Varying an antibody against an acidic site on a HicB family protein

Carboxylates are costly to pull out of water, and a binder that covers them generally has to offer hydrogen bonds or positive charge in return. The site considered here, on a HicB family protein from Desulfovibrionaceae, mixed such acidic groups with nonpolar side chains across a helix, a strand and nearby loops. All structures and binding changes described below came from computation, not from experiment.

Target sequence: MDNATCYAVYKGYCLVCSAEEDGTLHGRIDGIRDIVTFHAATPEALQIAFEEAVEDYLAVCQESCLPPDVPA

Starting antibody Fv: VH: QVQLVQSGAEVKKPGASVKVSCKASGYTFTDYTMHWVRQAPGQGLEWIGYIRTKKGIIYYNQKFKNRVTMTRDTSTSTAYMELSRLRSEDTAVYYCARGPREDDYSPGPMDIWGQGTTLTVSS VL: DIQMTQSPSSLSASVGDRVTITCKASQSLINNGKNLLNWYQQKPGKAPKLLIYAASSLQSGVPSRFSGSGSGTDFTLTISPVQAEDFATYYCQQSLLHRRTFGAGTKLELK

Modelled complex:
């Protein structure tokens, strides 16, 4: 079983995140084949970055004629 | 003049990490995406991933899952790629390459390439 | 993912020859009327250099002796006439998907 915790949901996609040694927050979109990541200094900024990353992923899929993965 | 200048050659042992830098000049760094590509000795080109330099959204080749980190510093117009838990198979030349415009979601070519950074991983 | 097959893997030519290199994609590379296929040249010890984008569009600064053609899944790079500086390895690359893939390369050698 994956130990990843879903910290937020946006358009059905889960945010999984961790803290770096310097306190930077790293996030990724969970449950998709592509590896899409982002970072932020605060949880509030991480939430914004997550939503932007989901919108970016959907736009990239549309422009590539690739159906996006369906959230689990 | 548009150019990408990369950090110098690295020699590492298996299990270590390496961080390669790529400094952009002659254009607005945050207007374009930045790609990373590697080439093992005598082999072809292998795409590693790209970063949206303005938004900081990163896409990785699944092959490098959990081993690669891409970052950038917009104040110094520099992109970084870090590869961890190195293996001898990671011996390659690593290139940064400028991709399509940041606001263009259509995939496109890599038009400007850095000079490459040679990584040797050996015990 | 999209597989890119280049042929031949190597070929020999003389200065003045007409050379063709082929690239096949495992699926059509057409999106919005554009063939998202690119060609790069790489000389030993040097970074790749973009030659052709969108299958047939010549990159700025690239000599007109280089041309690209093809559509859908089948693409050709033509060099005519071959010059001494053209002996190099040539790669095709699909950019239909955000996840790029390259062909294995074609080495052009002096006969």
């Amino acid at each position: 079983m994956d130990n990843a915790t879903c910290y937020a949901v946006y358009k059905g996609y889960c945010l999984v995140c961790s803290a770096e040694e310097d306190g930077t927050l790293h996030g990724r979109i969970d449950g998709i084949r592509d590896i899409v990541t982002f970072h932020a200094a605060t949880p509030e900024a991480l939430q914004i970055a997550f939503e932007e990353a989901v919108e970016d992923y959907l736009a990239v899929c549309q422009e590539s004629c690739l159906p996006p993965d369906v959230p689990a | 003049q548009v150019q990408l200048v990369q950090s110098g050659a690295e020699v590492k042992k298996p299990g270590a990490s390496v961080k390669v830098s790529c400094k952009a000049s002659g254009y607005t760094f945050t207007d374009y995406t930045m790609h990373w590509v590697r080439q093992a000795p005598g082999q072809g080109l292998e795409w590693i991933g790209y970063i949206r330099t303005k938004k900081g959204i990163i896409y990785y080749n699944q092959k490098f899952k959990n081993r690669v980190t891409m970052t950038r510093d917009t104040s110094t117009s520099t992109a970084y790629m870090e590869l961890s838990r190195l293996r001898s198979e990671d011996t390659a030349v690593y290139y940064c390459a400028r991709g399509p415009r940041e606001d263009d979601y259509s995939p496109g070519p890599m038009d400007i390439w850095g000079q490459g950074t040679t990584l040797t991983v050996s015990s | 993912d999209i597989q890119m097959t280049q042929s031949p893997s190597s070929l020999s030519a003389s200065v003045g020859d007409r050379v063709t290199i082929t690239c096949k994609a495992s699926q059509s590379l057409i999106n919005n009327g554009k063939n998202l296929l690119n060609w790069y040249q790489q000389k030993p010890g040097k970074a790749p250099k973009l030659l052709i984008y969108a299958a047939s569009s010549l990159q700025s600064g690239v000599p007109s002796r280089f041309s690209g053609s093809g559509s859908g899944t089948d693409f050709t790079l033509t060099i005519s006439p071959v010059q001494a500086e053209d002996f190099a390895t040539y790669y095709c690359q699909q950019s239909l998907l955000h996840r790029r893939t390259f062909g294995a390369g074609t080495k052009l050698e002096l006969k």

Heavy and light chain residues carry the prefixes H: and L:, and target residues have none. Numbering is sequential along each chain. The starting antibody served as the working design, the basis of each comparison, until a variant outranked it.

The first design made the mutation L:N31H in CDR-L1, where asparagine hydrogen-bonded to the E63 backbone and lay against C65. Predicted affinity was essentially unchanged. Histidine kept only the C65 contact, suggesting that the hydrogen bond contributed little.

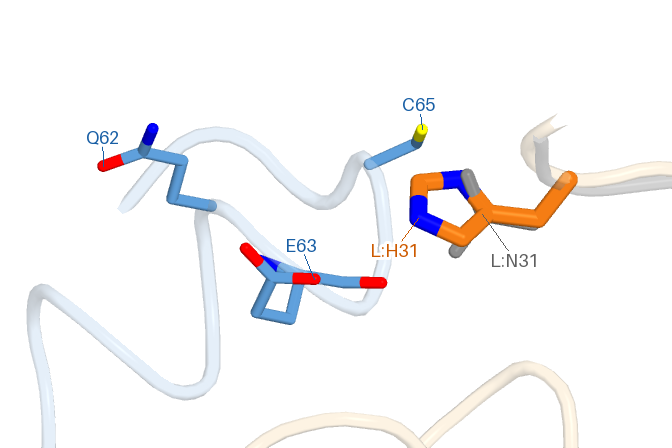
L:N31H near Q62, E63 and C65, with the old side chain gray, the new one orange and target residues blue. Only one of the repeated predictions is pictured each time, with dashes for its possible hydrogen bonds; a bond that most other predictions lack is treated as absent in the text.

In CDR-H2, H:R52W replaced an arginine that rested on D56 and formed a salt bridge with it. The design ranked far lower. No reliable bound structure emerged, but a bulky, neutral indole probably could not replace the charge pairing.

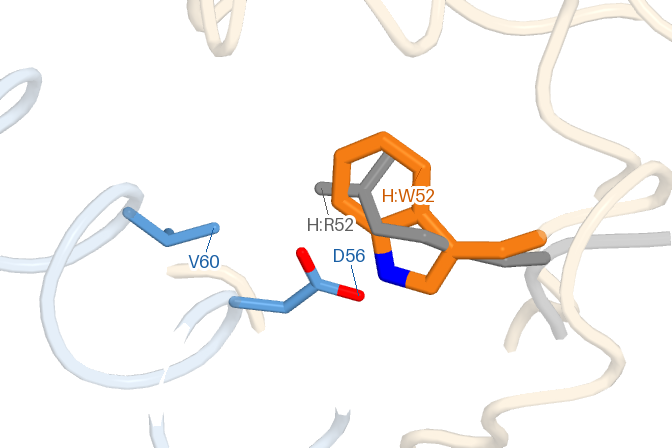
H:R52W beside target D56 and V60.

L:N31D put a negative charge where asparagine met C65 and the E63 backbone. Predicted affinity decreased. Aspartate only grazed those residues, plausibly because it could not donate a hydrogen bond and was repelled by E63.

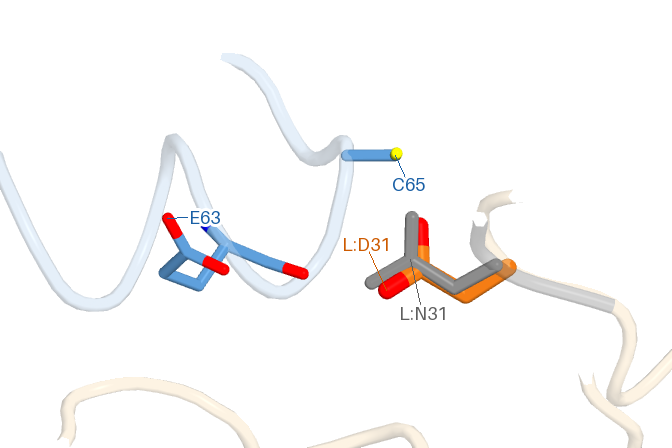
L:N31D beside target E63 and C65.

H:I57R changed a CDR-H2 isoleucine seated against A53 and D56 on the helix. It was predicted to be severely damaging. The complex could not be modelled with confidence; despite the nearby acids, the space may have suited only a compact side chain.

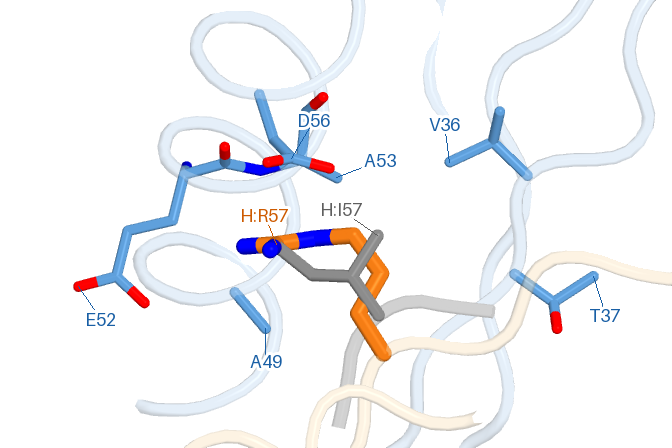
H:I57R among target E52, A53 and D56.

The next design combined H:Y59E with L:N31Y. The CDR-H2 tyrosine touched V36, D56 and Y57, hydrogen-bonding to D56 and the Y57 backbone, while the asparagine met E63 and C65. Predicted affinity decreased sharply, and the binding geometry was uncertain. Repulsion between glutamate and D56 was one possible cause, although neither mutation was tested alone.

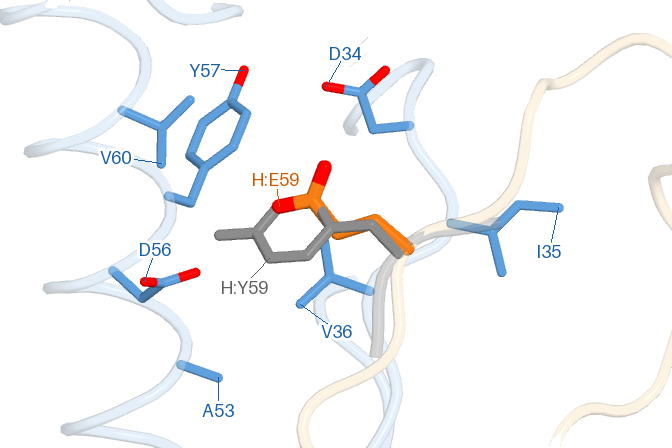
H:Y59E among target V36, D56 and Y57.

In CDR-L3, L:H98F replaced a histidine that hydrogen-bonded to D34 and touched V60. It was predicted to be tolerated, without gain. Phenylalanine contacted D34, V60 and L66, perhaps offsetting the loss of that hydrogen bond and another between H:S106 and E63.

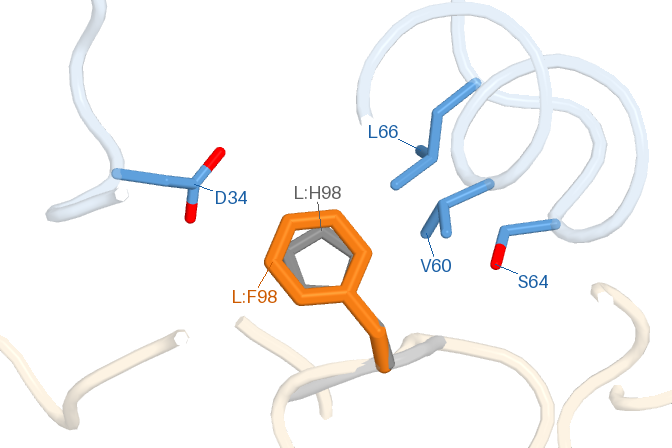
L:H98F near target D34, V60 and L66.

L:N31A trimmed the asparagine beside E63 and C65 to a methyl group. This was predicted to boost binding, and the variant became the working design. Alanine nestled against S64 and C65, L:N32 took over the hydrogen bond to the E63 backbone, and L:L96 settled against S64. The smaller residue probably let the light chain fit more closely.

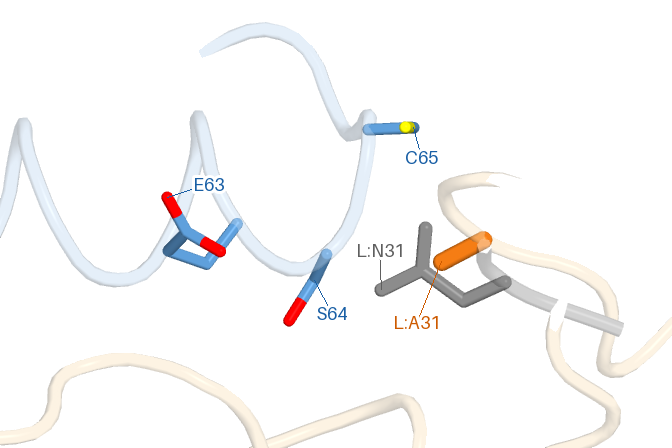
L:N31A beside target E63, S64 and C65.

On that background, L:H98P removed the histidine that touched and hydrogen-bonded to D34. The design ranked higher, and the mutation was carried forward. Proline lay against D34 and V60, while H:Y59 lost its packing against D56. Since phenylalanine had reached those residues without benefit, proline may have helped by restraining the loop.

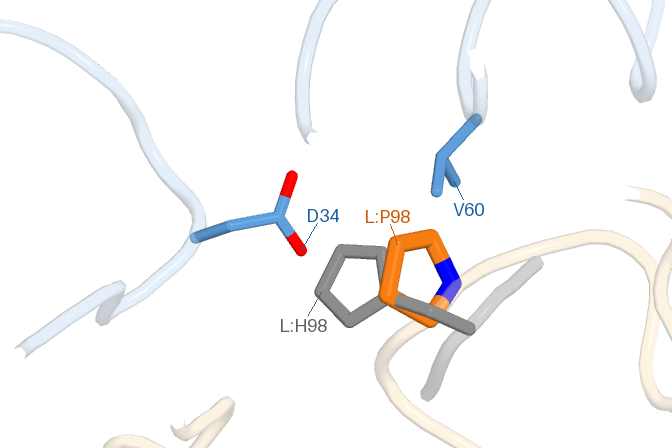
L:H98P beside target D34 and V60.

L:N32R and L:P98T together replaced the asparagine bonded to the E63 backbone and the proline against D34 and V60. The ranking hardly moved, and neither was kept. Arginine formed a salt bridge with E63 and a hydrogen bond to the Q62 backbone, while threonine hydrogen-bonded to D34 but left V60. The polar gains may have balanced the loss of proline's fit.

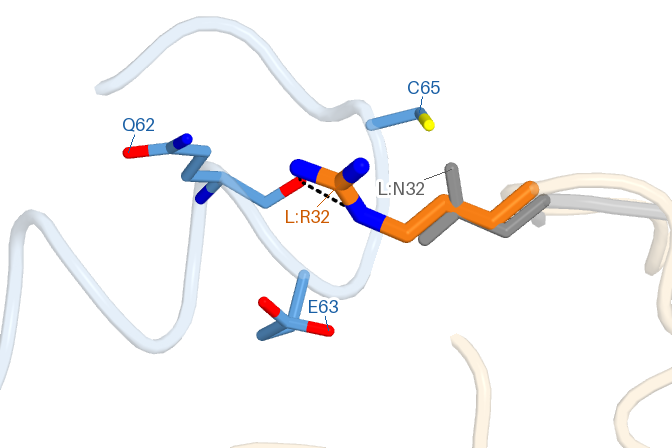
L:N32R near target Q62, E63 and C65.

L:L36R changed a CDR-L1 leucine with no lasting target contact. Predicted affinity stayed about level, so the working design kept leucine. Arginine merely brushed E63, apparently too loosely to matter.

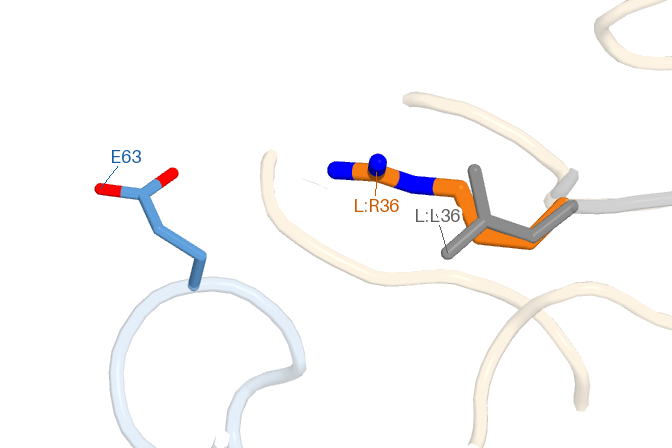
L:L36R near target E63.

In the same loop, L:I30L swapped an isoleucine that did not engage the target for its isomer. The mutation was predicted to be neutral and was not retained. Leucine also stayed out of the interface, which likely explained the result.

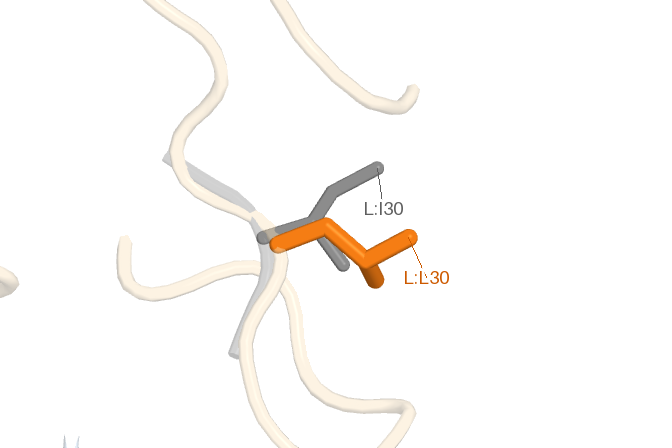
L:I30L, with no target residue close enough to draw.

H:Y105R was paired with L:A31L. The CDR-H3 tyrosine stretched across D56, A59, V60 and E63, and the alanine touched S64 and C65. The pair was predicted to diminish binding greatly. Arginine formed a salt bridge with D56 but abandoned A59 and V60. Leucine added contact with E63, while the L:N32 hydrogen bond and L:L96 packing disappeared. Lost aromatic coverage, crowding in CDR-L1 or both could have been responsible.

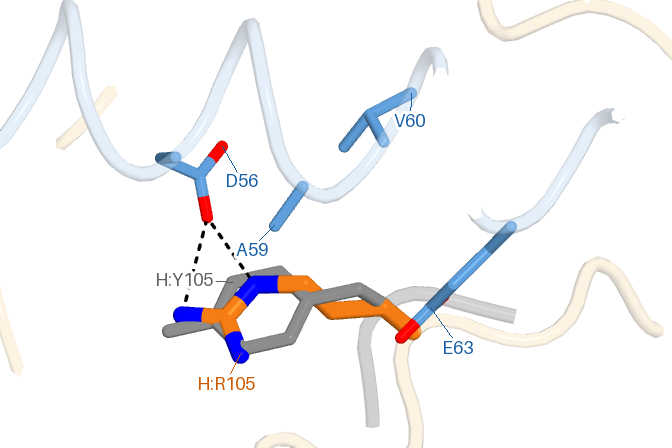
H:Y105R near target D56, A59, V60 and E63.

Another design combined L:L36R with L:R100L in CDR-L3; neither old residue contacted the target consistently. Predicted affinity increased, and both mutations entered the working design. L:R36 now formed a salt bridge with E63 and H:K55 reached E52, although L:N32 and L:L96 lost hydrogen bonds and H:D104 came near the like-charged E63. L:L100 remained outside the interface. Because L:L36R alone had been neutral, L:R100L seemed to matter, either by itself or by helping to position the new arginine.

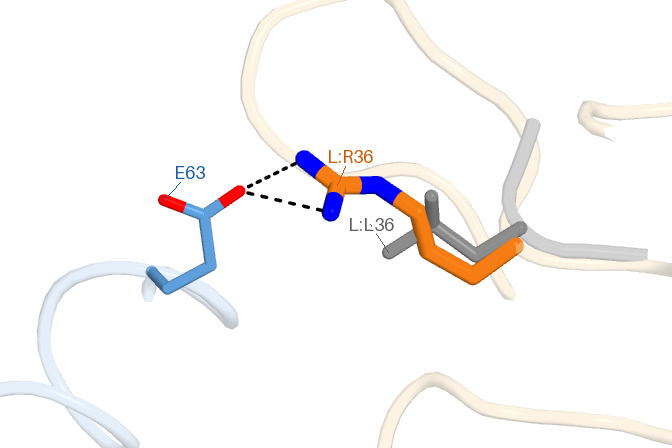
L:L36R and target E63 in the paired design.

H:Y105D and L:L96T changed the tyrosine spanning D56, A59, V60 and E63 and the CDR-L3 leucine against S64. This design ranked much lower. Aspartate kept contact with A59 and E63 but sat close to D56, while threonine's backbone hydrogen-bonded to S64. Repulsion and loss of the ring were plausible causes, though the two mutations' effects could not be separated.

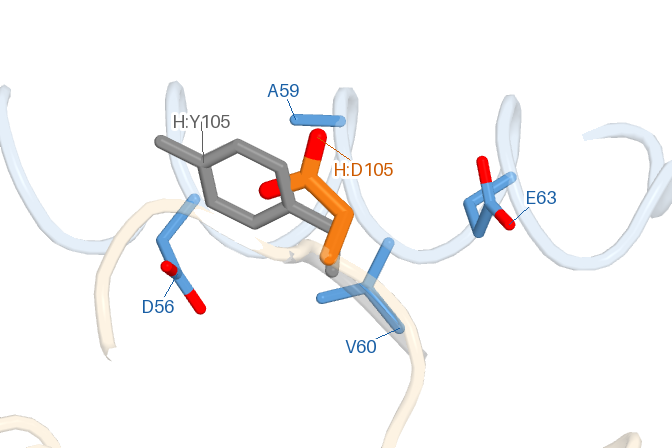
H:Y105D near target D56, A59, V60 and E63.

H:I57Q placed an amide where isoleucine now touched E52, A53 and D56. It was predicted to diminish binding. Glutamine retained A53 and D56 but lost E52, which formed a salt bridge with H:K55. Together with the earlier arginine, this suggested a preference for compact nonpolar packing here.

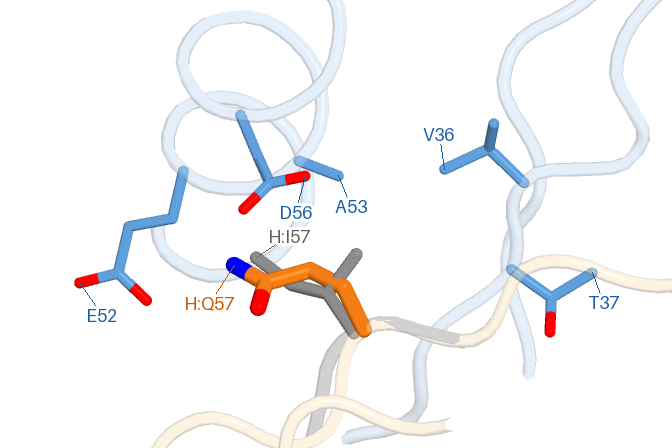
H:I57Q among target E52, A53 and D56.

H:T33S, at a CDR-H1 position without persistent target contact, accompanied L:R99L, whose CDR-L3 arginine formed a salt bridge with D34 while lying near R33. The combination was predicted to be highly damaging. Neither new residue engaged the target. The lost salt bridge was the likelier cause, but an indirect effect of serine could not be excluded.

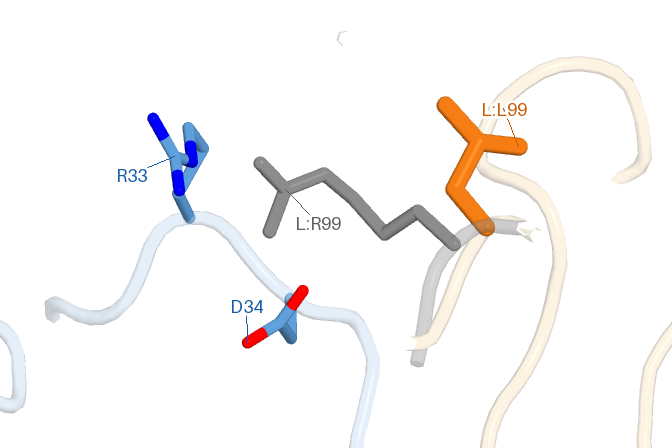
L:R99L near target R33 and D34.

H:K55R exchanged the CDR-H2 lysine resting on E52 for another cation. The design ranked about the same, and lysine stayed. Arginine only skimmed E52, suggesting that close packing there mattered little.

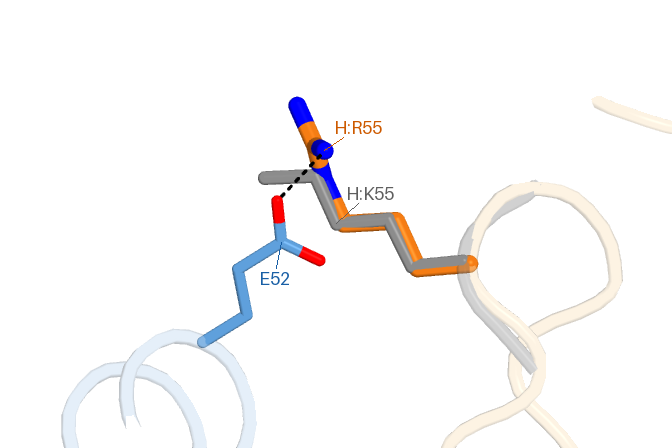
H:K55R beside target E52.

H:Y59K replaced the tyrosine that touched V36 and hydrogen-bonded to D56 and the Y57 backbone. A large decrease in predicted affinity followed. Lysine kept the V36 contact but neither hydrogen bond, and L:P98 and L:R99 lost packing against V60 and D34, respectively. A flexible cation apparently could not substitute for a rigid ring bearing a hydroxyl.

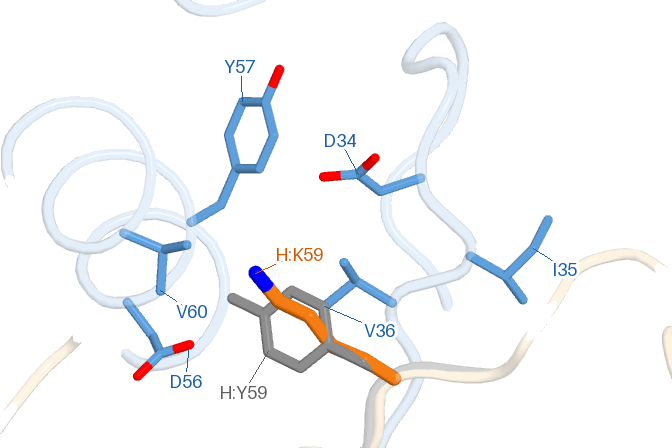
H:Y59K among target V36, D56 and Y57.

The best design overall carried L:N31A, L:L36R, L:H98P and L:R100L. It ranked far higher than the start, and its interface was predicted with confidence.

Final sequence: VH: QVQLVQSGAEVKKPGASVKVSCKASGYTFTDYTMHWVRQAPGQGLEWIGYIRTKKGIIYYNQKFKNRVTMTRDTSTSTAYMELSRLRSEDTAVYYCARGPREDDYSPGPMDIWGQGTTLTVSS VL: DIQMTQSPSSLSASVGDRVTITCKASQSLIANGKNRLNWYQQKPGKAPKLLIYAASSLQSGVPSRFSGSGSGTDFTLTISPVQAEDFATYYCQQSLLPRLTFGAGTKLELK

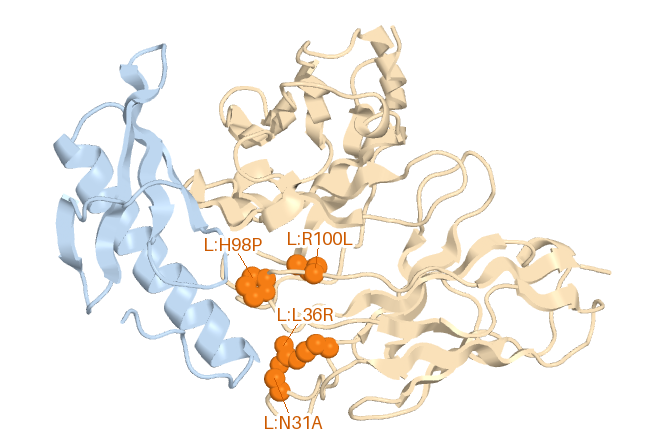
The final complex, with the target pale blue, the antibody pale orange and side chains that differ from the start as orange spheres.

The predictions favored an interface anchored by the heavy chain, with the backbones of H:I58 and H:Y60 hydrogen-bonded to T37 and I35. Against the helix they favored nonpolar H:I57, the ring and hydroxyl of H:Y59 and, judging from paired mutations, aromatic H:Y105. The light chain fared best with small L:A31 beside S64 and C65 and with L:P98 against D34 and V60.

Positive charge was favored where it met a particular carboxylate: H:R52 with D56, probably L:R99 with D34, and L:R36 with E63 when accompanied by L:L100. The predictions argued against removing those pairings, introducing acids beside D56 or E63, and trading well-fitted heavy chain isoleucine or tyrosine for polar or positive side chains merely because the target was acidic.